# A Minibinder for Phosphoenolpyruvate-Protein Phosphotransferase

The target is phosphoenolpyruvate-protein phosphotransferase from Negativibacillus massiliensis, possibly a single domain of it.

Target sequence: MKKELTEEGIAFREDVELGVMIETPAAVMVSRELAKEVDFFSVGTNDLTQYTLAIDRQNQQLDAFYDSHHPAVLEMIRMAAANAHAEGKWIGICGELAADLSLTETFLEMKIDELSVAPGMVLPLRKRIREVR

Its site combines an exposed strand (E114 to V117), a neighboring helical face (P119 to R130) and a loop (G9 to E17). The binder has 94 residues.

Starting binder: GDPPEYLILELMLRNGQLVAYDDDGRPLPAIRLADVDEDEDDEEEDERLIRQAMRRFREFRRRNPEFVGAQYALRFDPDGNLVLRVRLARRRRR

Structure prediction before any mutation:
């Protein structure tokens, strides 16, 4: 069993990348300054969508307004990417948008560095990325 | 304090190798796979190797139950190669 080696490897790591989750419009609006203090951004797209569109999850009428393709959400992601890259830092996306193959080309145009997906989406997403190149 | 610990495994398809790495960039020998060409005509071979890597990674998780949850990502490395990255969360000690 490798428990002892694994714990020693983790316990003795000296340099790990420091990241911040970008999940609110406020974080996006200050992202240039955040980029100076971290090594990368990870965009939590489910929460970012909720907060950007001001959706009250307890109000069913507003739930119909939830649109993960909403231009405002995509522009928030674009801004965070531009700000990370302006400081020489990288950016990843997780949440439902990362696996939405209709957005893959858009994310590559934004220079998104990483797309986090469920294991069943790894090969479809890889195929889509190679098609868009 | 005692923050949660991650083991990050990064599988790279570079120079025909698929290798898992820890957070420090050290390879994990138990997951090393056969070499493969990076030629685009080998797309089916790349898929086979990715499927093989994911099977071996699932086996690694079963043998190491202190790691739970897996976050899979496709990432561009500094050379522009597309890499499968897998992140695991380690359960807190009790």
């Amino acid at each position: 069993m490798k428990k002892e080696l694994t714990e020693e490897g983790i316990a003795f790591r000296e340099d790990v990348e420091l990241g911040v989750m970008i999940e609110t419009p406020a974080a996006v609006m200050v992202s240039r300054e955040l980029a100076k203090e971290v090594d990368f951004f990870s965009v939590g797209t489910n929460d970012l969508t909720q907060y950007t569109l001001a959706i009250d999850r307890q109000n069913q009428q507003l739930d119909a307004f939830y649109d993960s393709h909403h231009p405002a959400v995509l522009e928030m992601i674009r801004m965070a990417a531009a700000n990370a890259h302006a400081e020489g830092k990288w950016i990843g996306i997780c949440g439902e948008l990362a696996a939405d193959l209709s957005l893959t080309e858009t994310f590559l145009e934004m220079k998104i560095d990483e797309l986090s997906v469920a294991p069943g989406m790894v090969l479809p997403l890889r195929k889509r990325i190679r098609e868009v190149r | 304090g005692d923050p949660p610990e991650y083991l990050i495994l990064e599988l790279m398809l570079r120079n025909g190798q698929l290798v898992a790495y820890d957070d420090d960039g050290r390879p994990l020998p138990a997951i090393r796979l056969a070499d493969v060409d990076e030629d685009e005509d080998d797309e089916e071979e790349d898929e086979r190797l990715i499927r093989q890597a994911m099977r071996r990674f699932r086996e690694f998780r079963r043998r190491n139950p202190e790691f739970v949850g897996a976050q899979y990502a496709l990432r561009f490395d500094p050379d522009g190669n597309l890499v499968l990255r897998v992140r695991l969360a380690r359960r807190r000690r009790r």

Initially, the binder's fourth strand pairs with the target strand, and its helix lies against the helical face. Every structure and outcome here is a computed prediction, with no laboratory measurement behind it.

Substitutions are always in the binder. Each mutant is compared with the parent sequence, the best design so far, and its substitutions are kept only if it becomes the new parent.

## 1. D22S, Y72I, A73N

Do these substitutions strengthen the binder's hold on the target?

Result: No, predicted binding gets much weaker, with no reliable pose. Binder Y72 normally makes a backbone hydrogen bond to target V117 and rests against P119 and V122, while binder A73 fits against target E114 and S116. Branched isoleucine and polar asparagine may both fit this strand poorly.

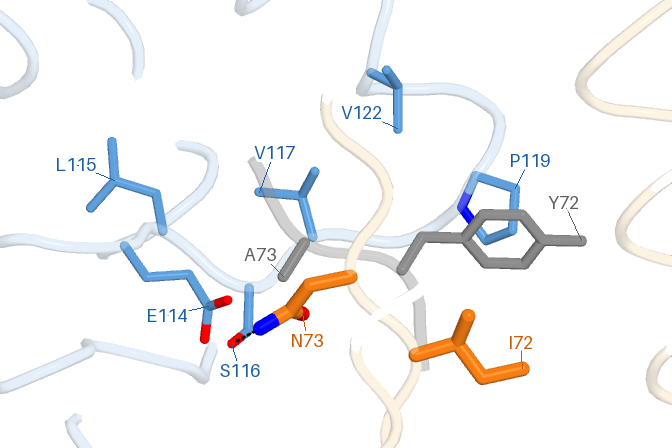
Y72I and A73N near target E114, S116, P119 and V122, with old side chains gray, new ones orange and target residues blue. Each close-up shows one of several predicted models, with close polar atoms joined by dashes; a bond that most other predictions lack is treated as absent in the text.

## 2. Y6I, E40K, R75E

Does this mutant reduce the binder's grip?

Result: Yes, the predicted grip is greatly reduced, and placement becomes uncertain. Of these binder residues, only R75 has steady contacts, against target W90 and E114. Glutamate would put a negative charge beside that acidic partner.

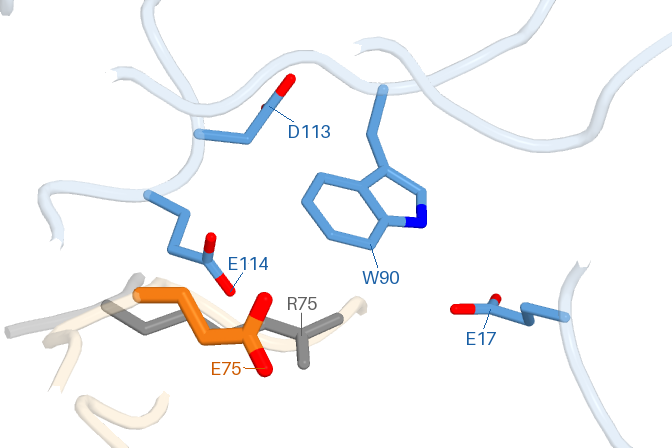
R75E near target E17, W90 and E114.

## 3. E5I, E40N, R75L

Do these substitutions make a weaker binder?

Result: Yes, far weaker in prediction, with no dependable pose. Binder E5 and E40 lack steady contacts. Leucine at 75 brings no repulsion, suggesting that losing arginine's reach and charge near target W90 and E114 is itself costly.

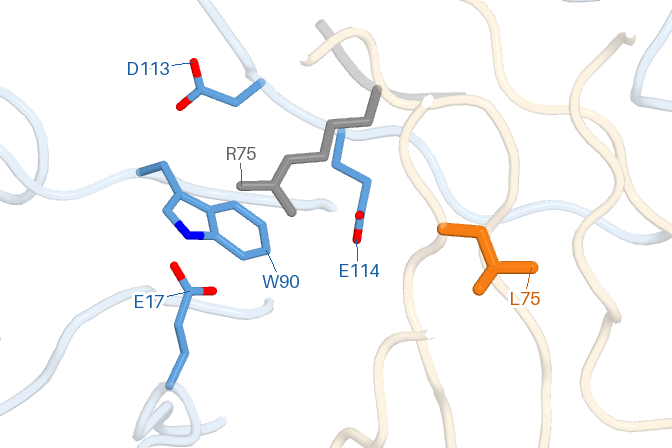
R75L, overlaid on the parent's pose, near target W90 and E114.

## 4. E5K, L7H, R75S

What is the binding consequence of this mutant?

Result: A steep predicted decline, without a settled pose. Binder L7 only grazes target R13, so the likelier cause is again position 75, where serine is too short to cover target W90.

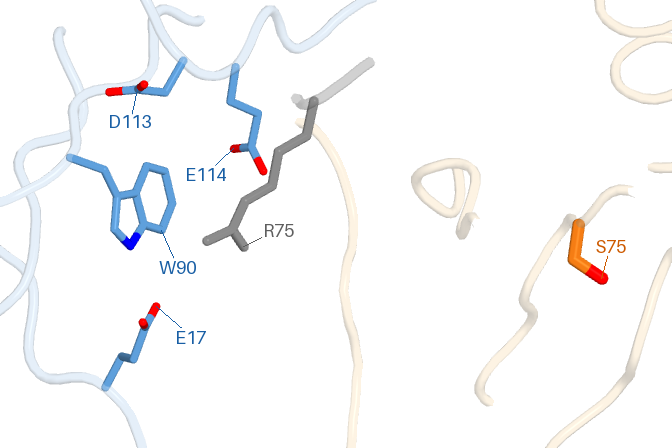
R75S, overlaid on the parent's pose, near target W90 and E114.

## 5. E5I, Y72R, R87S

Do these substitutions strengthen binding?

Result: No, modelled binding weakens sharply and the pose is unresolved. Binder E5 and R87 have no lasting target partners. Y72R trades a ring for a flexible, charged chain, probably a poor match for nonpolar target P119 and V122.

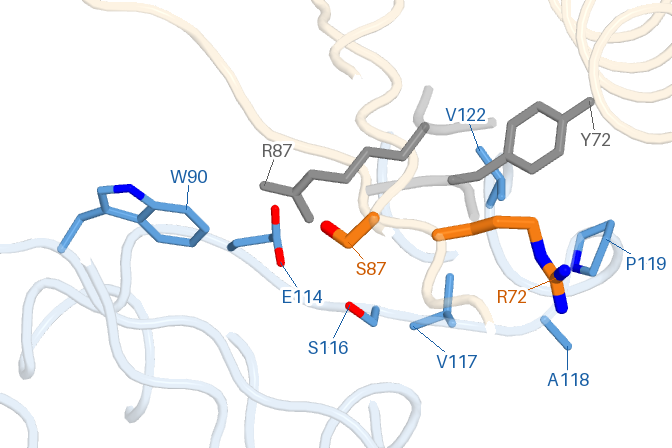
Y72R and R87S with target W90, V117, P119 and V122.

## 6. E66F, A73N, R75Y

Does this mutant loosen the hold?

Result: Yes, the expected hold is far looser, with no trustworthy pose. Binder A73 and R75 both lie against target E114. Asparagine may crowd that spot, and tyrosine lacks arginine's charge, but their effects cannot be separated.

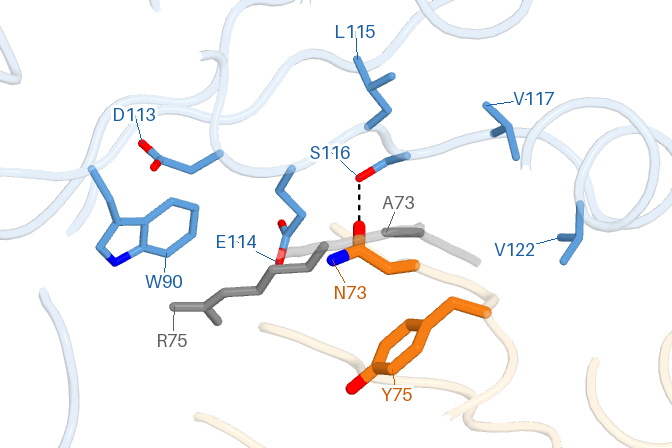
A73N and R75Y near target W90, E114 and S116.

## 7. D23E, Y72L, L84G

Is this mutant a weaker binder?

Result: Yes, it is predicted to be much weaker and cannot be placed confidently. Binder Y72 and L84 both cover target V122, so shrinking them plausibly hollows out the interface. D23E keeps the charge that forms a salt bridge with target R13.

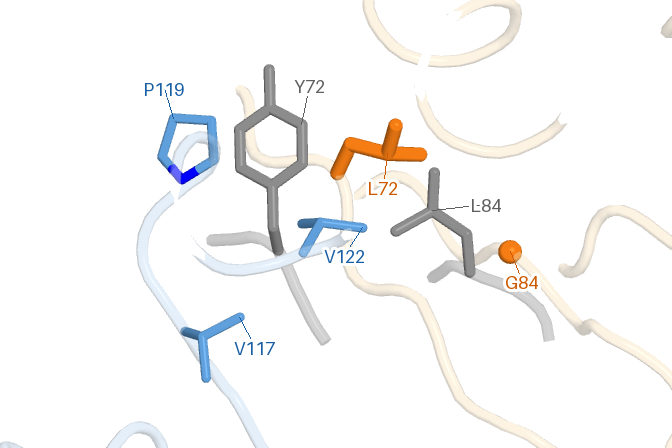
Y72L and L84G, overlaid on the parent's pose, near target P119 and V122.

## 8. D22N, E66R, L74M

What do these substitutions do to binding?

Result: A large predicted decline, with an uncertain pose. Binder L74 hydrogen-bonds through its backbone to target L115 and nestles among V122, L125, R126 and I129. Methionine is also nonpolar, so leucine's branched shape may matter, though the loop substitutions could contribute.

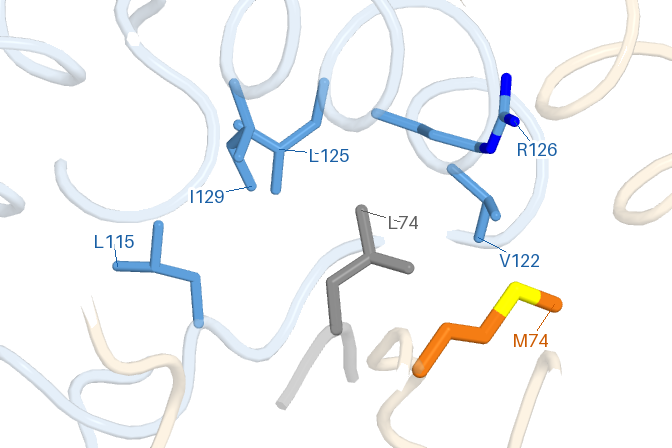
L74M, overlaid on the parent's pose, among target V122, L125, R126 and I129.

## 9. D46E, R75N, F76W

Does this mutant strengthen the hold?

Result: No, predicted binding gets weaker, and no clear pose emerges. Binder D46 forms a salt bridge with target R126, while binder F76 lies against target L108 and I129 and makes a backbone hydrogen bond to D113. Longer glutamate, bulkier tryptophan or the loss of binder R75 could each be responsible.

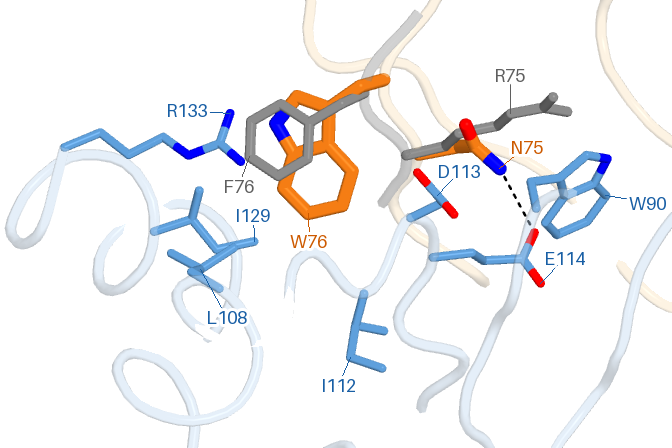
F76W and R75N near target W90, L108, E114 and I129.

## 10. Y6F, D23E, D42P

Do these substitutions reduce the binder's grip?

Result: No, the predicted grip becomes firmer, and this mutant becomes the parent sequence. The pose shifts, and binder F6 gains a backbone hydrogen bond to target D15. Binder E23 merely brushes target R13, so the earlier salt bridge appears dispensable. Binder P42 has no steady contact but may stabilize the start of its helix. No single substitution can be credited.

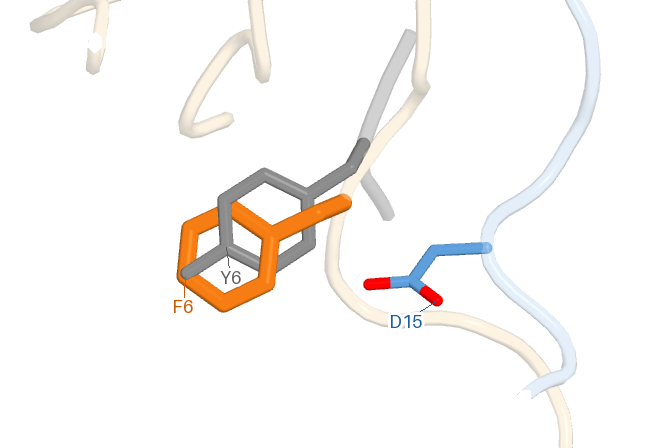
Y6F beside target D15.

## 11. E23M, I31P, L88E

Does this mutant make a weaker binder?

Result: Yes, far weaker by prediction, with no reliable placement. Binder E23 and L88 offer little contact, whereas binder I31 sits in a strand against target G9. Proline lacks a backbone NH and may disrupt that strand.

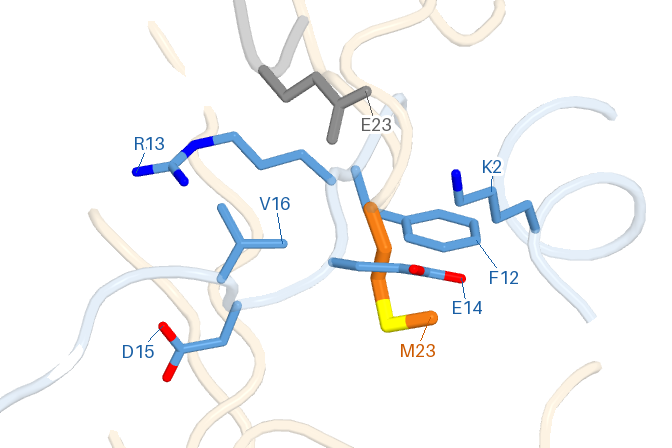
E23M, overlaid on the parent's pose, near target R13, D15 and V16.

## 12. A20K, E43D, L74H

What is the consequence for binding here?

Result: A severe computed decline, leaving the pose in doubt. Polar histidine probably suits the pocket around target L125 and I129 poorly. Binder A20 and E43 also have contacts at stake, with target A11 and R130 respectively.

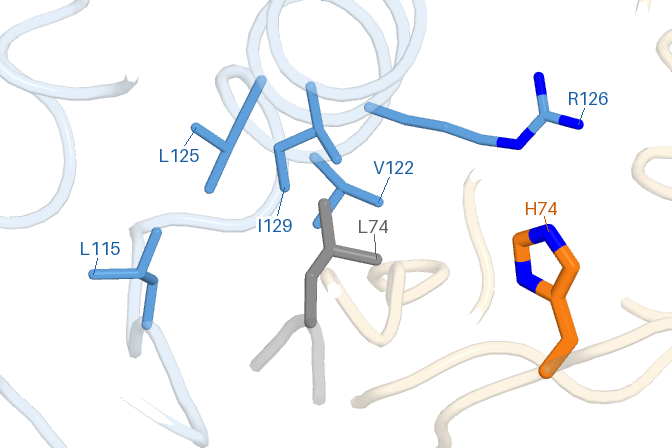
L74H, overlaid on the parent's pose, among target V122, L125, R126 and I129.

## 13. Y72L, F76N, R85V

Do these substitutions strengthen binding?

Result: No, predicted binding gets far weaker, without a credible pose. The binder gives up the rings that cover target P119, V122, L108 and I129, along with its R85 salt bridge to target E114. Any relief of repulsion between binder R85 and target R13 apparently fails to compensate.

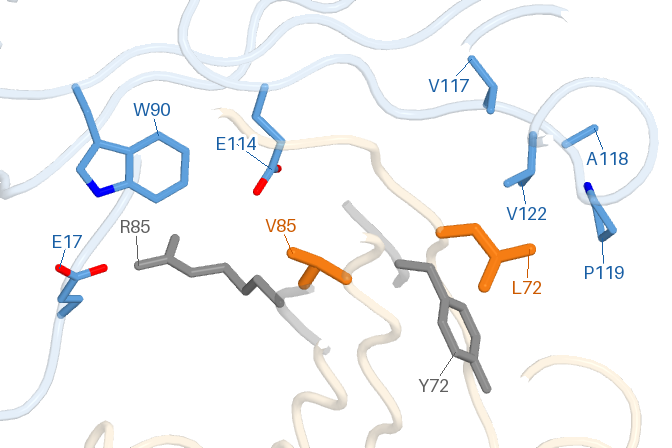
Y72L and R85V with target E17, E114, P119 and V122.

## 14. F60Y, F67L, L88R

Does this mutant reduce the hold?

Result: Yes, the modelled hold drops greatly and placement is unreliable. Only binder F60 has a steady partner, target L5, where an added hydroxyl may be unwelcome. The contacts alone hardly explain so large a loss.

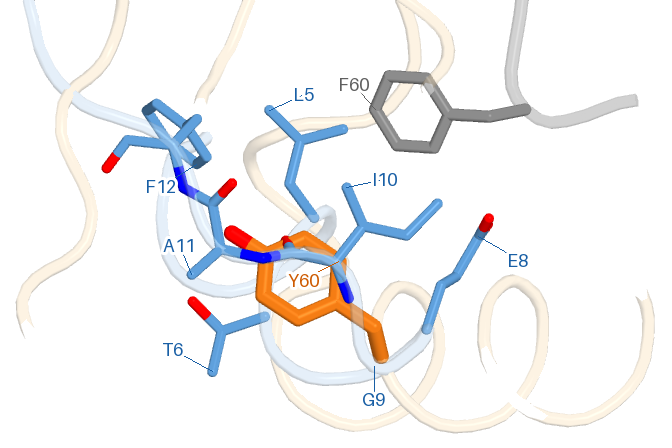
F60Y, overlaid on the parent's pose, near target L5, I10 and F12.

## 15. I8Q, E23V, F76Y

Do these substitutions make a weaker binder?

Result: Yes, weaker in prediction, with a shifted pose. Binder Y76 keeps target I129 but loses L108, R133 and the backbone bond to D113, perhaps because its hydroxyl does not fit. Binder Q8 loses its predecessor's backbone bond to target R13 and contact with D15. Binder V23 only skims target V16.

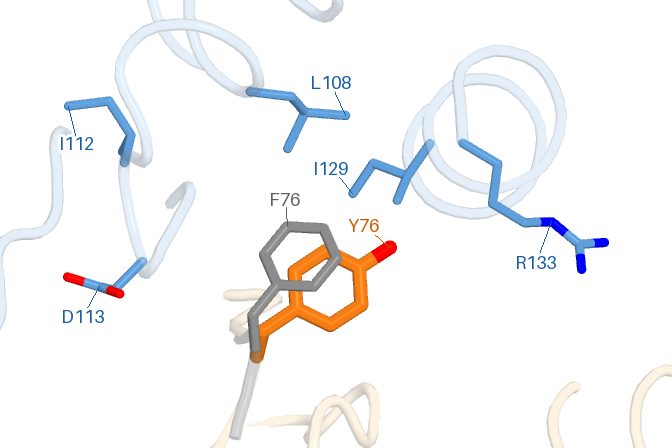
F76Y near target L108, D113, I129 and R133.

## 16. E43N, M54F, N81D

What is this mutant's effect on binding?

Result: A predicted improvement, making it the parent sequence. Binder F54 covers target P119 and V122 as methionine does, and its rigid ring may suit that nonpolar patch better. The pose shifts: binder I50 gains target V122, while binder R51 leaves target L123. Binder N43 and D81 lightly touch the target's basic residues, K127 and R130 for the former and R126 for the latter. Individual contributions remain unknown.

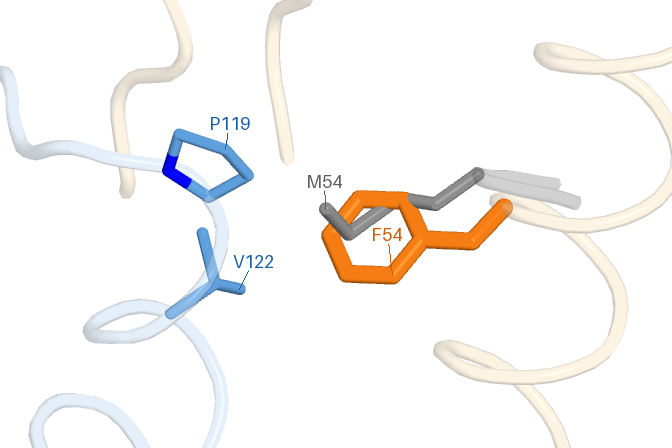
M54F beside target P119 and V122, with the old binder overlaid on the new pose.

## 17. D2P, N15T, P29R

Do these substitutions strengthen the hold?

Result: Yes, predicted binding strengthens, and all three pass into the parent sequence. None of these positions contacts the target steadily, before or after. The pose shifts and binder R75 gains a salt bridge to target E17, so the benefit is presumably indirect.

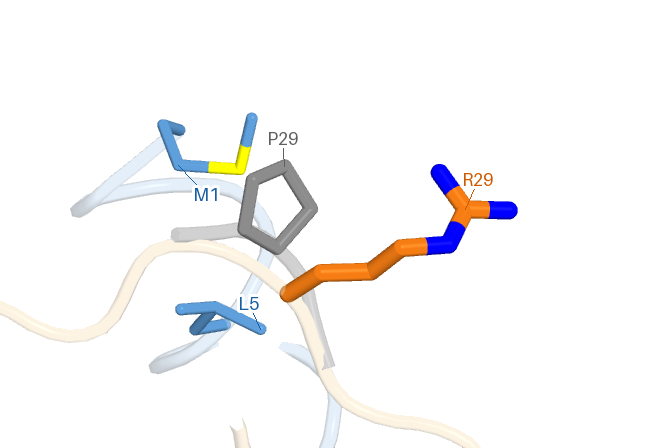
P29R with target M1 and L5.

## 18. E10Y, Y21R, P27V

Does this mutant reduce the binder's grip?

Result: No, the predicted grip is about the same, and the parent sequence stays. Binder positions 10 and 21 lose touch with target R13, and binder position 27 leaves target L5 and F12. Binder R75 switches its salt bridge from target E17 to E114. These peripheral contacts appear expendable.

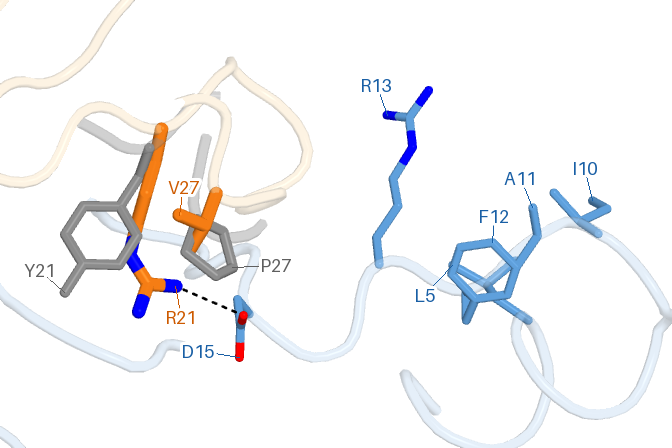
P27V and Y21R near target L5, F12 and R13.

## 19. E23D, D46E, I50Y

Is this mutant a weaker binder?

Result: Yes, it is predicted to be weaker. Binder E46 keeps the salt bridges to target R126 and R130 but no longer nestles against R126, and binder Y50 loses target V122. Binder P42 and N43 also lose target R130, and binder E47 loses target L123. The larger side chains may push the helix away. Binder position 23 still just grazes target V16.

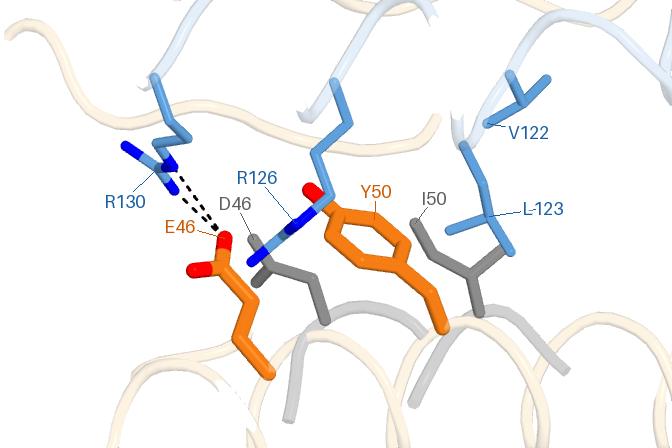
I50Y and D46E near target V122, L123, R126 and R130.

## The overall best design

The best design is mutant 17, carrying D2P, Y6F, N15T, D23E, P29R, D42P, E43N, M54F and N81D. It is predicted to bind far better than the starting binder, with a confidently modelled interface.

Final sequence: GPPPEFLILELMLRTGQLVAYDEDGRPLRAIRLADVDEDEDPNEEDERLIRQAFRRFREFRRRNPEFVGAQYALRFDPDGDLVLRVRLARRRRR

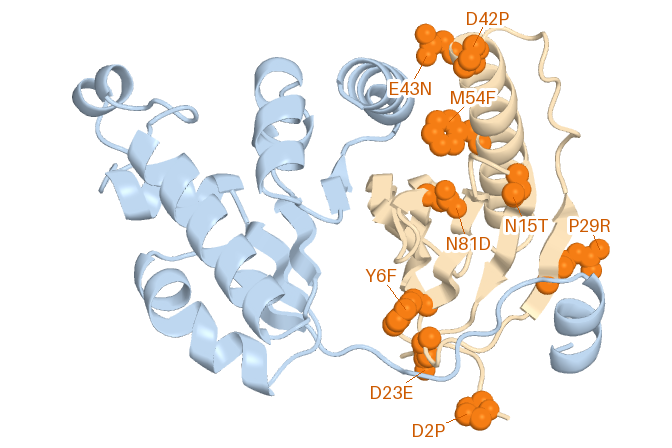
The final complex, with the target pale blue, the binder pale orange and side chains that differ from the start as orange spheres.

## What this target wants from a binder

The predictions favor an intact binder strand from 72 to 76, paired through its backbone with target V117, L115 and D113. That means a tyrosine ring at 72 over target P119, a small alanine at 73, leucine at 74 against target L125 and R126, long, positive arginine at 75 near target W90, E114 and E17, and phenylalanine at 76 against target L108 and I129. Every mutant altering this stretch fares worse, though always alongside other substitutions.

Against the helical face, they favor nonpolar binder I50, F54 and L84 around target V122, and L82 against target I129. A short acid at binder position 46 pairs with target R126 and R130, and binder N43 hydrogen-bonds to R130.

Contacts with target R13 look more negotiable, and substitutions away from the interface may help indirectly. The predictions argue against changing the paired strand's side chains even conservatively, enlarging binder positions 46 and 50 together, or putting proline at binder position 31.